How does an antibody hold on to a surface that is part oily and part charged? The site considered here, on the transcription antitermination protein NusB from Campylobacteraceae, consists of helices and short loops in which aromatic and aliphatic side chains lie among acids and bases. A binder has to cover the nonpolar parts while compensating any polar group it takes out of water.

The target sequence: MATRHQARQAVVSLLYAYEMGTDSKEFLEEFLEDKKIRNERKTQVVETFNKILEKKDDIDNVFKQHLKDEDISKVGLVERSIIRLGIFEIKFADTDKAVVINEAIELAKELASDTSPRFVNAILDKVSK

The starting antibody Fv: VH: QVELVQSGAEVKKPGESLKISCKGSGYTFTRYWIGWVRQAPGKGLEWMGEIDPDDSETEYSPSFQGQVTISADKSISTAYLQWSSLKASDTAMYYCARYLNLFSPGAYWGQGTLVTVSS VL: DIALTQPASVSGSPGQSITISCTGTSSKSRGLNPGSWYQQHPGKAPKLMIYEINRRPSGVSNRFSGSKSGNTASLTISGLQAEDEADYYCSSYDFITNQFVFGGGTKLTVL

Structure prediction before any mutation:
């Protein structure tokens, strides 16, 4: 049974794959089945992923405000995906900011580089609810 | 400074076992997956499999599933590639590579371990 | 069953720009999209030149650039130099199987 953390990992992976050019419905279905994400958790992951894509411009406008040169393309795709999920959860979901930041730091430790947790924390800490 | 140092070249006979090593330094060993890559003489790169040193989770290429064992000892920051019974076709250069992130392998490479299997 | 297709060889003269292509499978359900490039000189370990389609690691010359169109990635080397003569491999992550795949490699000859 997939945990809340595993659901966030899946959303980050799907966002990363989207940036790499992989976004078909068939891919989404195969990916979630392989990760054993089913039922209500599947519904949550799919809804979150789709809402982030729908609100991507709004999310990225928030993201850019906290970048030194306002250039998202200089941010690695893993970090970019984690931060987009974090901004979505802070701004557009009823999720406590401290929880969002703690989960994003853990995702960065698992999926990205040594410096990524500090970077992710620094960006998300600046995001207003 | 990130560094991957592999064990030395091996000359073996068919049927013998072998375990080669890859020691990581200059970074937090348990935070990055380690992949193993084979290159037969004059041939291209082949991904063999990978390990998360934190919990020893592994993934294998279908071509290598059941043919080798990938393991790690996080207490000494070392990953391993092991054969229970070598074949002449196992003659190749073997590289370990540390991932940049989960989706981008091969940011840092070991120097390679040449394994020669012959009668 | 997952493949990345590269030309076997390409060549160019010093100062020219050359492009090496890498095409993944066309199956949408597989999602194989090449995004990384490695340079390998004879007898040496591969070196990461490009990752995440167009990003350069620290220490890689800006003469190396990456791009993508559909499921075809391209490595472009501008201002070709003799030391660029090497084998070049593309690679991709397969999100379904959690596997990496390398292309067959392209030998670049500088004439």
């Amino acid at each position: 049974m997939a945990t809340r953390h595993q659901a966030r990992q899946a959303v980050v992976s799907l966002l990363y794959a989207y940036e790499m050019g992989t976004d078909s419905k068939e891919f989404l279905e195969e990916f979630l089945e392989d990760k054993k994400i089913r039922n209500e958790r599947k519904t949550q992951v799919v809804e979150t992923f789709n809402k982030i894509l729908e609100k991507k411009d709004d999310i990225d406008n928030v993201f850019k405000q906290h970048l030194k040169d306002e250039d998202i393309s200089k941010v690695g795709l893993v970090e970019r995906s984690i931060i987009r999920l974090g901004i979505f959860e802070i701004k557009f979901a009823d999720t406590d900011k401290a929880v969002v930041i703690n989960e994003a730091i853990e995702l960065a430790k698992e999926l990205a580089s040594d410096t990524s947790p500090r970077f992710v924390n620094a960006i998300l800490d600046k995001v207003s609810k | 400074q990130v560094e991957l140092v592999q064990s030395g070249a091996e000359v073996k006979k068919p049927g013998e076992s072998l375990k080669i090593s890859c020691k990581g330094s200059g970074y937090t060993f348990t935070r990055y997956w380690i992949g193993w890559v084979r290159q037969a003489p004059g041939k291209g790169l082949e991904w063999m499999g990978e390990i998360d040193p934190d919990d020893s989770e592994t993934e294998y290429s279908p071509s290598f599933q059941g043919q080798v064992t990938i393991s790690a000892d996080k207490s000494i920051s070392t990953a391993y590639l092991q054969w229970s019974s070598l074949k002449a076709s196992d003659t190749a250069m073997y590289y370990c590579a540390r991932y940049l992130n989960l989706f981008s392998p091969g940011a840092y490479w070991g120097q390679g371990t040449l394994v020669t299997v012959s009668s | 069953d997952i493949a990345l297709t590269q030309p076997a060889s390409v060549s160019g003269s010093p100062g020219q720009s050359i492009t090496i292509s890498c095409t993944g499978t066309s199956s949408k359900s597989r999602g194989l999209n090449p995004g990384s490039w490695y340079q390998q000189h004879p007898g040496k370990a591969p070196k990461l030149m490009i990752y995440e389609i167009n990003r350069r690691p620290s220490g890689v010359s800006n003469r190396f650039s990456g791009s993508k169109s559909g499921n075809t990635a391209s490595l472009t080397i501008s201002g070709l130099q003799a030391e660029d003569e090497a084998d070049y491999y593309c690679s991709s992550y397969d999100f379904i199987t959690n596997q990496f795949v390398f292309g067959g490699g392209t030998k670049l000859t500088v004439l």

All structures and binding outcomes below are computational estimates, and none has been measured. Antibody residues carry the prefix H: or L: for the heavy or light chain and are numbered sequentially along each chain, while target residues have no prefix. Each step mutates the current lead, meaning the best design so far, and is judged against it.

Step 1. What does H:Leu102Tyr do? The leucine, in CDR-H3, rests against the target's Leu111, and their backbones share a hydrogen bond.

Result: The variant ranks better and becomes the current lead. Tyrosine keeps both interactions with Leu111. Its longer side chain may cover that surface more fully, but the contacts themselves do not explain the gain.

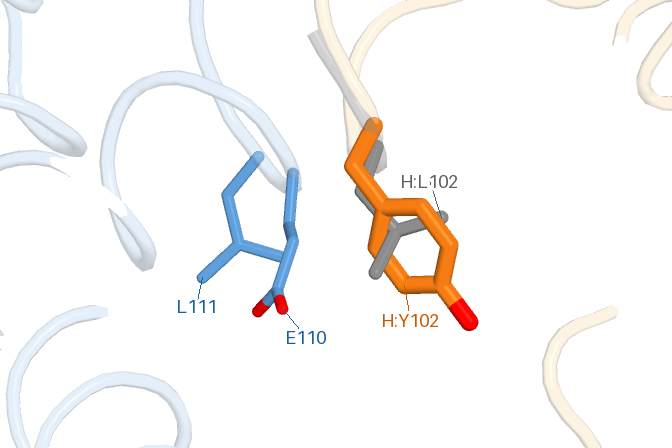
H:Leu102Tyr beside Glu110 and Leu111, with the old side chain in gray, the new one in orange and target residues in blue. Dashes in these pictures mark polar contacts in a single prediction; only those that persist from model to model count as bonds in the text.

Step 2. Further along CDR-H3, H:Ser104 only grazes Tyr16. How does H:Ser104Val fare?

Result: The mutation is predicted to boost binding and is carried forward. Valine has just as little contact with Tyr16, but elsewhere L:Arg30 gains a salt bridge to Glu30 and L:Arg55 a hydrogen bond to the Lys74 backbone. The effect may be indirect, with the branched side chain steadying the loop.

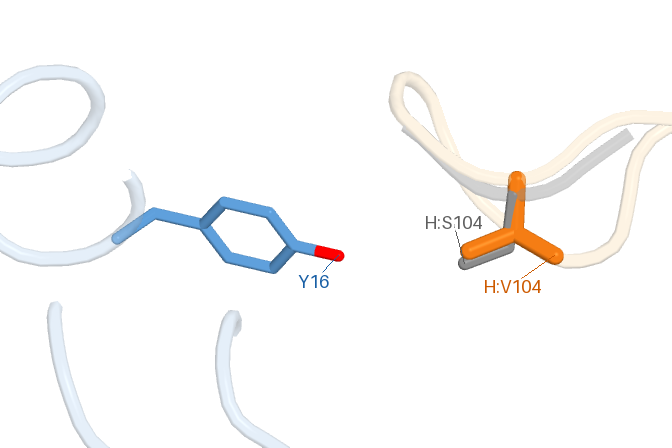
H:Ser104Val next to the target's Tyr16.

Step 3. In CDR-L1, L:Asn33 lies against Met20 and hydrogen-bonds to Thr22 and to the backbone of Met20 and Gly21. What comes of L:Asn33Pro?

Result: By the model, this variant is less likely to bind, so the lead stands. Proline still touches Met20, but the asparagine's hydrogen bonds are gone. So are the bond from framework residue L:Lys68 to the Met20 backbone and the L:Arg30 salt bridge, although L:Ser29 picks up a bond to Glu30. The likely cost is the loss of an amide suited to this polar turn.

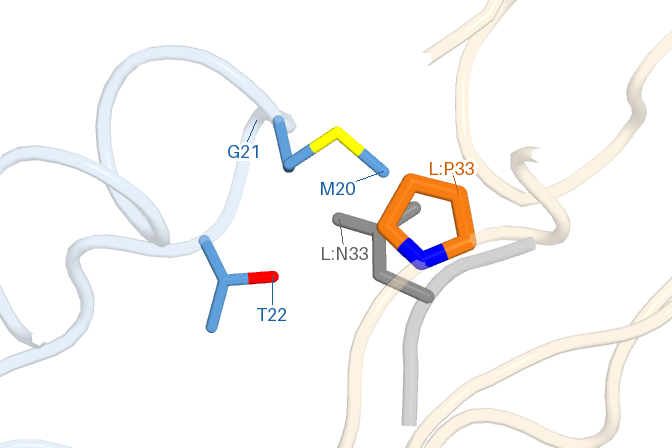
L:Asn33Pro with Met20, Gly21 and Thr22 of the target.

Step 4. H:Tyr102 contacts Leu111 and pairs with its backbone. What happens with H:Tyr102Pro?

Result: The design ranks far worse and is dropped. Proline stays against Leu111 but loses the backbone hydrogen bond, and H:Asn101 parts from Ala112 while H:Arg31 gains contact with Asp114. Proline has no backbone NH to donate and restricts the shape of a loop, either of which could break the pairing.

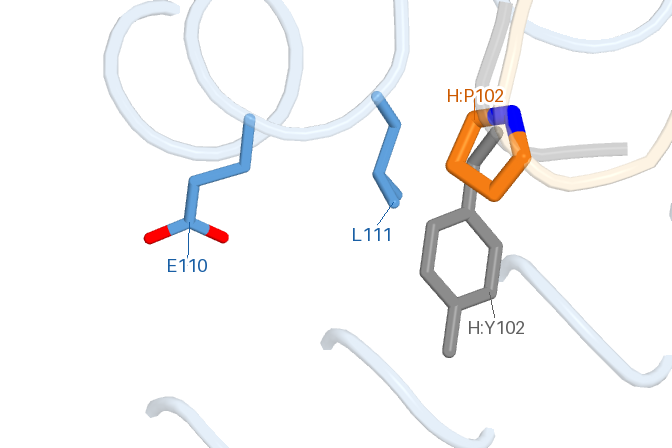
H:Tyr102Pro alongside the target's Glu110 and Leu111.

Step 5. What is the effect of H:Asp52Asn + L:Gln99Thr? The original residues, in CDR-H2 and CDR-L3 respectively, have no consistent contact with NusB.

Result: Together the mutations are predicted to stabilize the complex, and both join the current lead. Neither new residue settles against the target, so the contacts offer no explanation, and the credit cannot be assigned to either one.

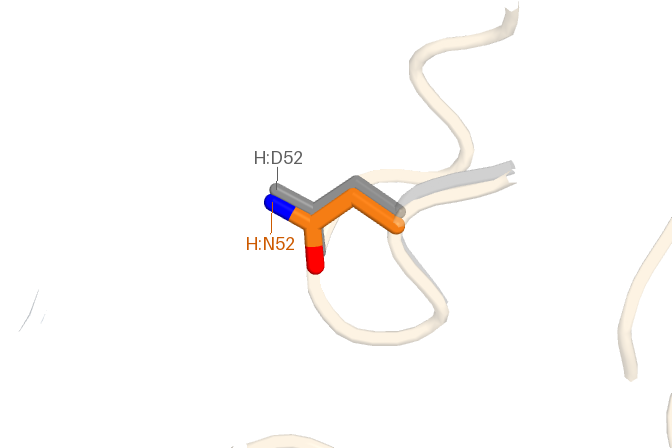
H:Asp52Asn, with no target residue near enough to be drawn.

Step 6. H:Arg31 in CDR-H1 leans on Lys109. Does exchanging one positive side chain for another, H:Arg31Lys, matter?

Result: The ranking is essentially unchanged, and arginine stays. The lysine merely brushes Asp114, and the backbone of L:Phe95 loses a hydrogen bond to Lys35. Neither that bond nor the Lys109 contact appears decisive.

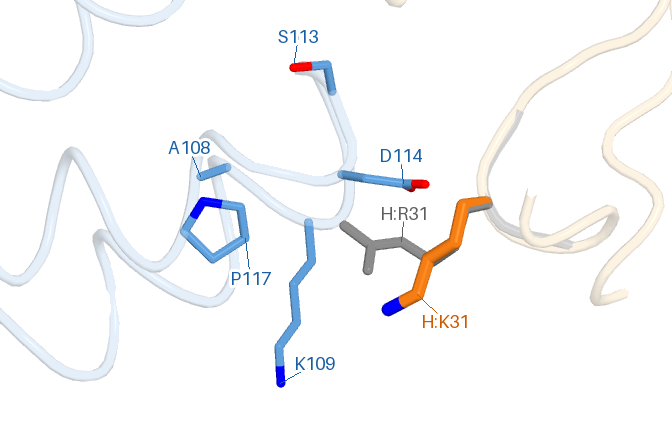
H:Arg31Lys near Lys109, Ser113 and Asp114 of the target.

Step 7. H:Asn101 in CDR-H3 sits against Val78 and Ala112, while L:Asn33 hydrogen-bonds along the stretch from Met20 to Thr22. How does H:Asn101Arg + L:Asn33Leu compare?

Result: The pair is predicted to diminish binding sharply and is not kept. Arginine touches Ala112, forms a salt bridge with Glu79 and hydrogen-bonds to Ser113, but gives up Val78. Leucine trades the asparagine's hydrogen bonds for nonpolar contact with Ala17, Met20 and Thr22. The missing bonds may be responsible, as in step 3, or arginine may be too bulky here. This step cannot separate the two.

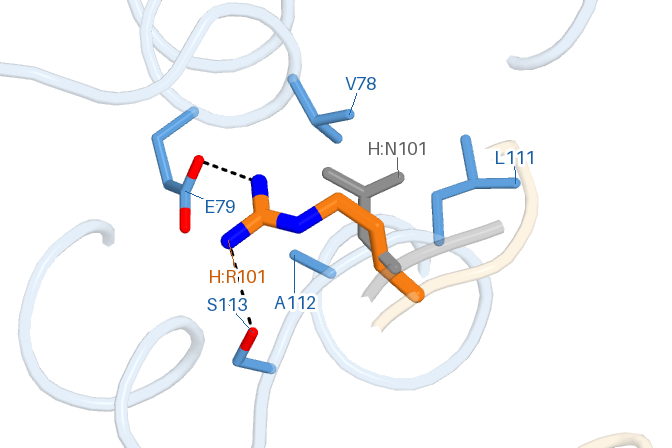
H:Asn101Arg among the target's Val78, Glu79, Leu111, Ala112 and Ser113.

Step 8. L:Arg55 in CDR-L2 hydrogen-bonds to the backbone of Ser73, Lys74 and Val75, close to the like charge of Arg80, and H:Tyr102 pairs with Leu111. Where does H:Tyr102Pro + L:Arg55Gln land?

Result: It ranks worse than the current lead, which is retained. Proline again touches Leu111 without the backbone bond, and glutamine hardly reaches Ser73 and Arg80. The proline could account for the whole loss. The drop is milder than in step 4, perhaps because glutamine relieves charge repulsion, but the lead has changed since then and this mutation is not tested alone.

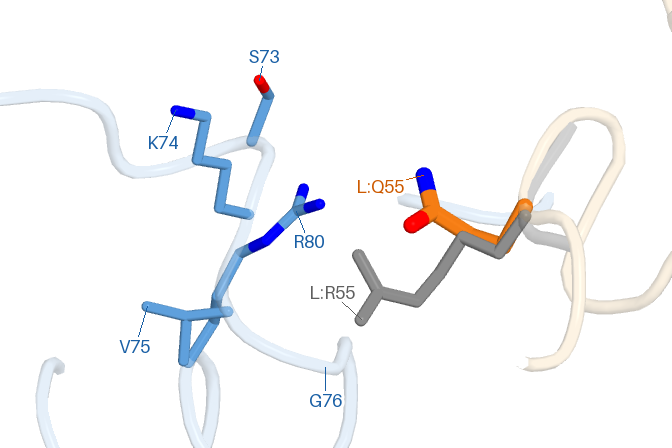
L:Arg55Gln with target residues Ser73 to Gly76 and Arg80.

Step 9. Back in CDR-H1, where H:Arg31 meets Lys109, what does the shorter, neutral side chain of H:Arg31Asn do?

Result: Predicted binding holds level, and the lead is unchanged. Asparagine exchanges the Lys109 contact for a hydrogen bond to Asp114. Taken with step 6, this suggests that the position accepts various polar residues and needs no positive charge.

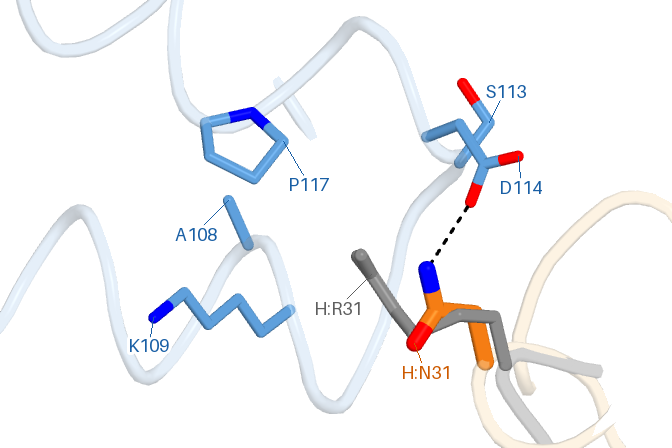
H:Arg31Asn near the target's Lys109, Ser113 and Asp114.

Step 10. L:Glu52 in CDR-L2 nestles against Tyr16 and Leu77, hydrogen-bonding to the tyrosine and to the leucine's backbone. What follows from reversing its charge with L:Glu52Lys?

Result: The model finds this variant far less likely to bind, and it is set aside. The antibody can no longer be placed reliably on NusB, so no new contacts can be described. A carboxylate can accept hydrogen bonds from a tyrosine hydroxyl and a backbone NH, whereas a charged lysine side chain can only donate, so the mutation probably removes an anchor.

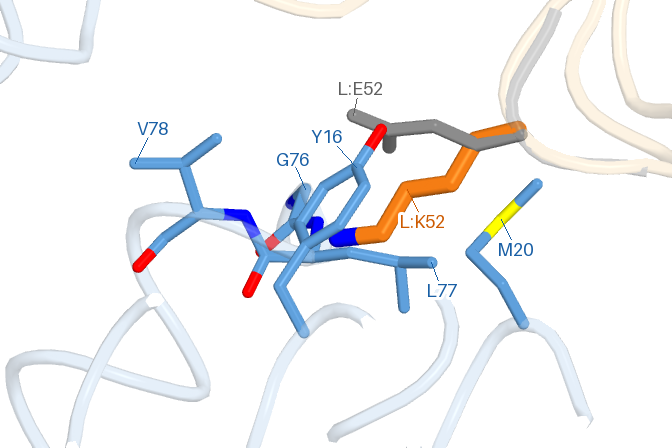
L:Glu52Lys superimposed on the earlier design's pose, with the target's Tyr16, Met20 and Gly76 to Val78.

Step 11. L:Ile96 in CDR-L3 lies across Phe27, Glu30 and Phe31, and H:Tyr102 holds Leu111. How does H:Tyr102Lys + L:Ile96Leu perform?

Result: It ranks about even with the current lead and is not adopted. Lysine preserves the contact and backbone bond with Leu111, and leucine covers the same residues as isoleucine. H:Phe103 loses touch with Ser13, and L:Phe95 its bond to Lys35, at no evident net cost. Each replacement seems able to do its predecessor's job.

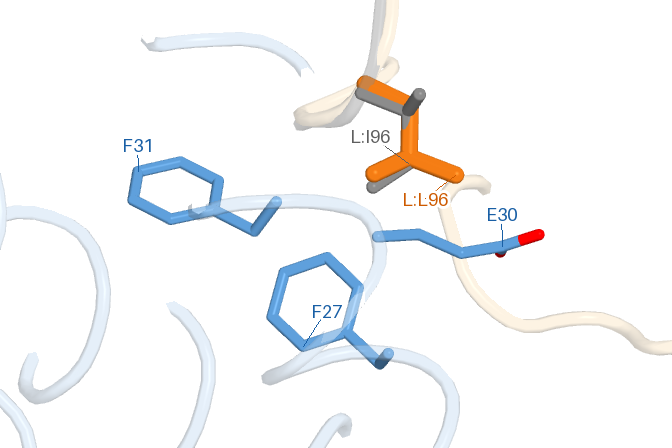
L:Ile96Leu with Phe27, Glu30 and Phe31 of the target.

Step 12. What about H:Tyr102Lys + L:Asn98Ser? This changes the same tyrosine beside Leu111, along with a CDR-L3 asparagine that hydrogen-bonds to Lys35.

Result: The predicted stability of the complex is much the same, so the lead stays. Serine maintains the bond to Lys35, and lysine both interactions with Leu111. That may be why the design tolerates losing the H:Phe103 contact with Ser13 and the bonds from L:Asn33 and L:Lys68 to the Met20 backbone.

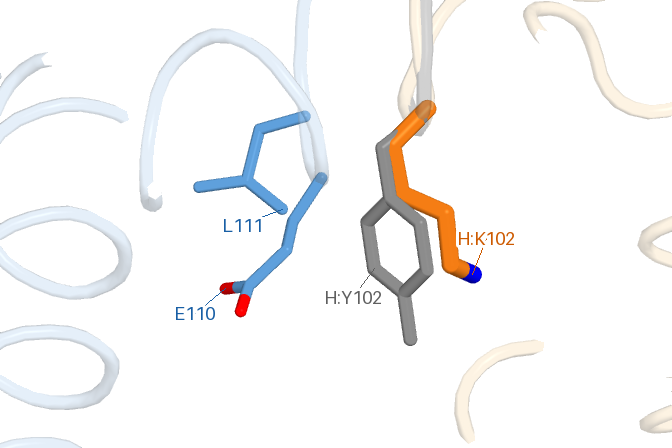
H:Tyr102Lys beside the target's Glu110 and Leu111.

Step 13. H:Tyr102Phe removes only the hydroxyl from the residue paired with Leu111. Does that shift the ranking?

Result: There is no appreciable shift, and tyrosine is kept. Phenylalanine makes the same contact and backbone bond, so the hydroxyl looks dispensable. Since lysine also serves, aromaticity is probably not required either. All three reach further than the original leucine, which could be their shared advantage.

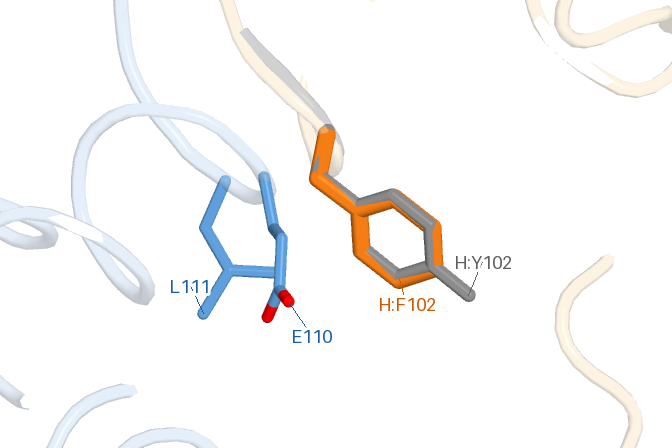
H:Tyr102Phe next to Glu110 and Leu111 of the target.

Step 14. H:Tyr32 in CDR-H1 covers Ser113 and Asp114 and hydrogen-bonds to the Asp114 backbone. What happens when H:Tyr32Gly deletes the side chain?

Result: By the model, the variant is about as likely to bind as the current lead, which it does not replace. Glycine makes no lasting contact, and the links from H:Arg31 to Lys109 and L:Phe95 to Lys35 disappear. However, H:Arg98 gains a salt bridge to Asp114, and the H:Leu100 backbone bonds to Ser113. These new interactions plausibly compensate for the missing ring.

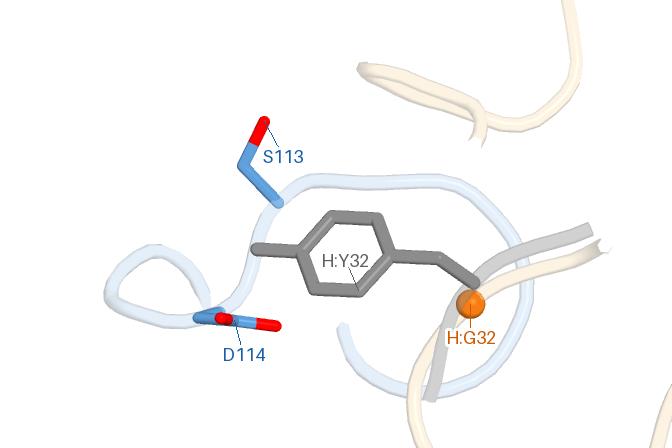
H:Tyr32Gly with the target's Ser113 and Asp114.

Step 15. L:Arg30 in CDR-L1 rests on Glu26. How does the nonpolar replacement L:Arg30Leu fare?

Result: The two designs rank roughly alike, and arginine remains. Leucine keeps the Glu26 contact and also reaches Phe27. The extra nonpolar contact may offset the lost attraction to this acidic helix, or the position may simply contribute little.

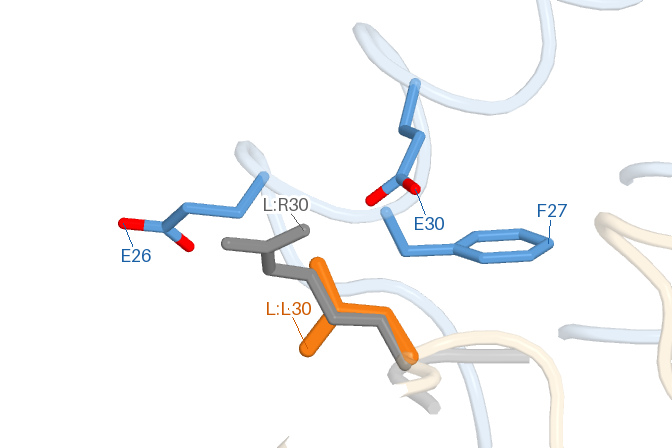
L:Arg30Leu alongside Glu26, Phe27 and Glu30 of the target.

The best design of the series is the lead established in step 5, carrying H:Asp52Asn + H:Leu102Tyr + H:Ser104Val + L:Gln99Thr. It ranks far better than the start, and its interface is predicted with confidence.

Its sequence: VH: QVELVQSGAEVKKPGESLKISCKGSGYTFTRYWIGWVRQAPGKGLEWMGEINPDDSETEYSPSFQGQVTISADKSISTAYLQWSSLKASDTAMYYCARYLNYFVPGAYWGQGTLVTVSS VL: DIALTQPASVSGSPGQSITISCTGTSSKSRGLNPGSWYQQHPGKAPKLMIYEINRRPSGVSNRFSGSKSGNTASLTISGLQAEDEADYYCSSYDFITNTFVFGGGTKLTVL

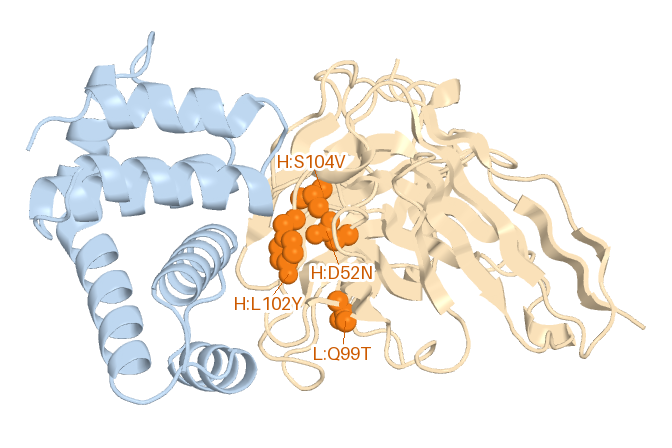
The whole final complex, with NusB in pale blue, the antibody in pale orange and the side chains that differ from the start as orange spheres.

So what does NusB want from a binder? The predictions favor hydrogen-bond partners for its exposed backbone, set among nonpolar contacts. That means glutamate at L:52 for Tyr16 and Leu77, asparagine at L:33 for the turn from Met20 to Thr22, and a residue at H:102 whose backbone can pair with Leu111. Tyrosine ranks above leucine there, and phenylalanine does about as well as tyrosine, as does lysine in the combinations tried. Valine at H:104 and the pair H:Asn52 and L:Thr99 are also favored, despite little or no direct contact.

In the modelled complex, H:Phe103 and L:Phe95 supply aromatic contact around Tyr16, though neither is varied here. An aliphatic side chain at L:96 suits Phe27 and Phe31, and a small polar one at L:98 suits Lys35. Positions H:31, H:32 and L:30 appear forgiving. The predictions argue against proline at H:102 or L:33, lysine at L:52, and arginine at H:101 combined with leucine at L:33. Each of these changes takes away a hydrogen-bond partner of the target's backbone.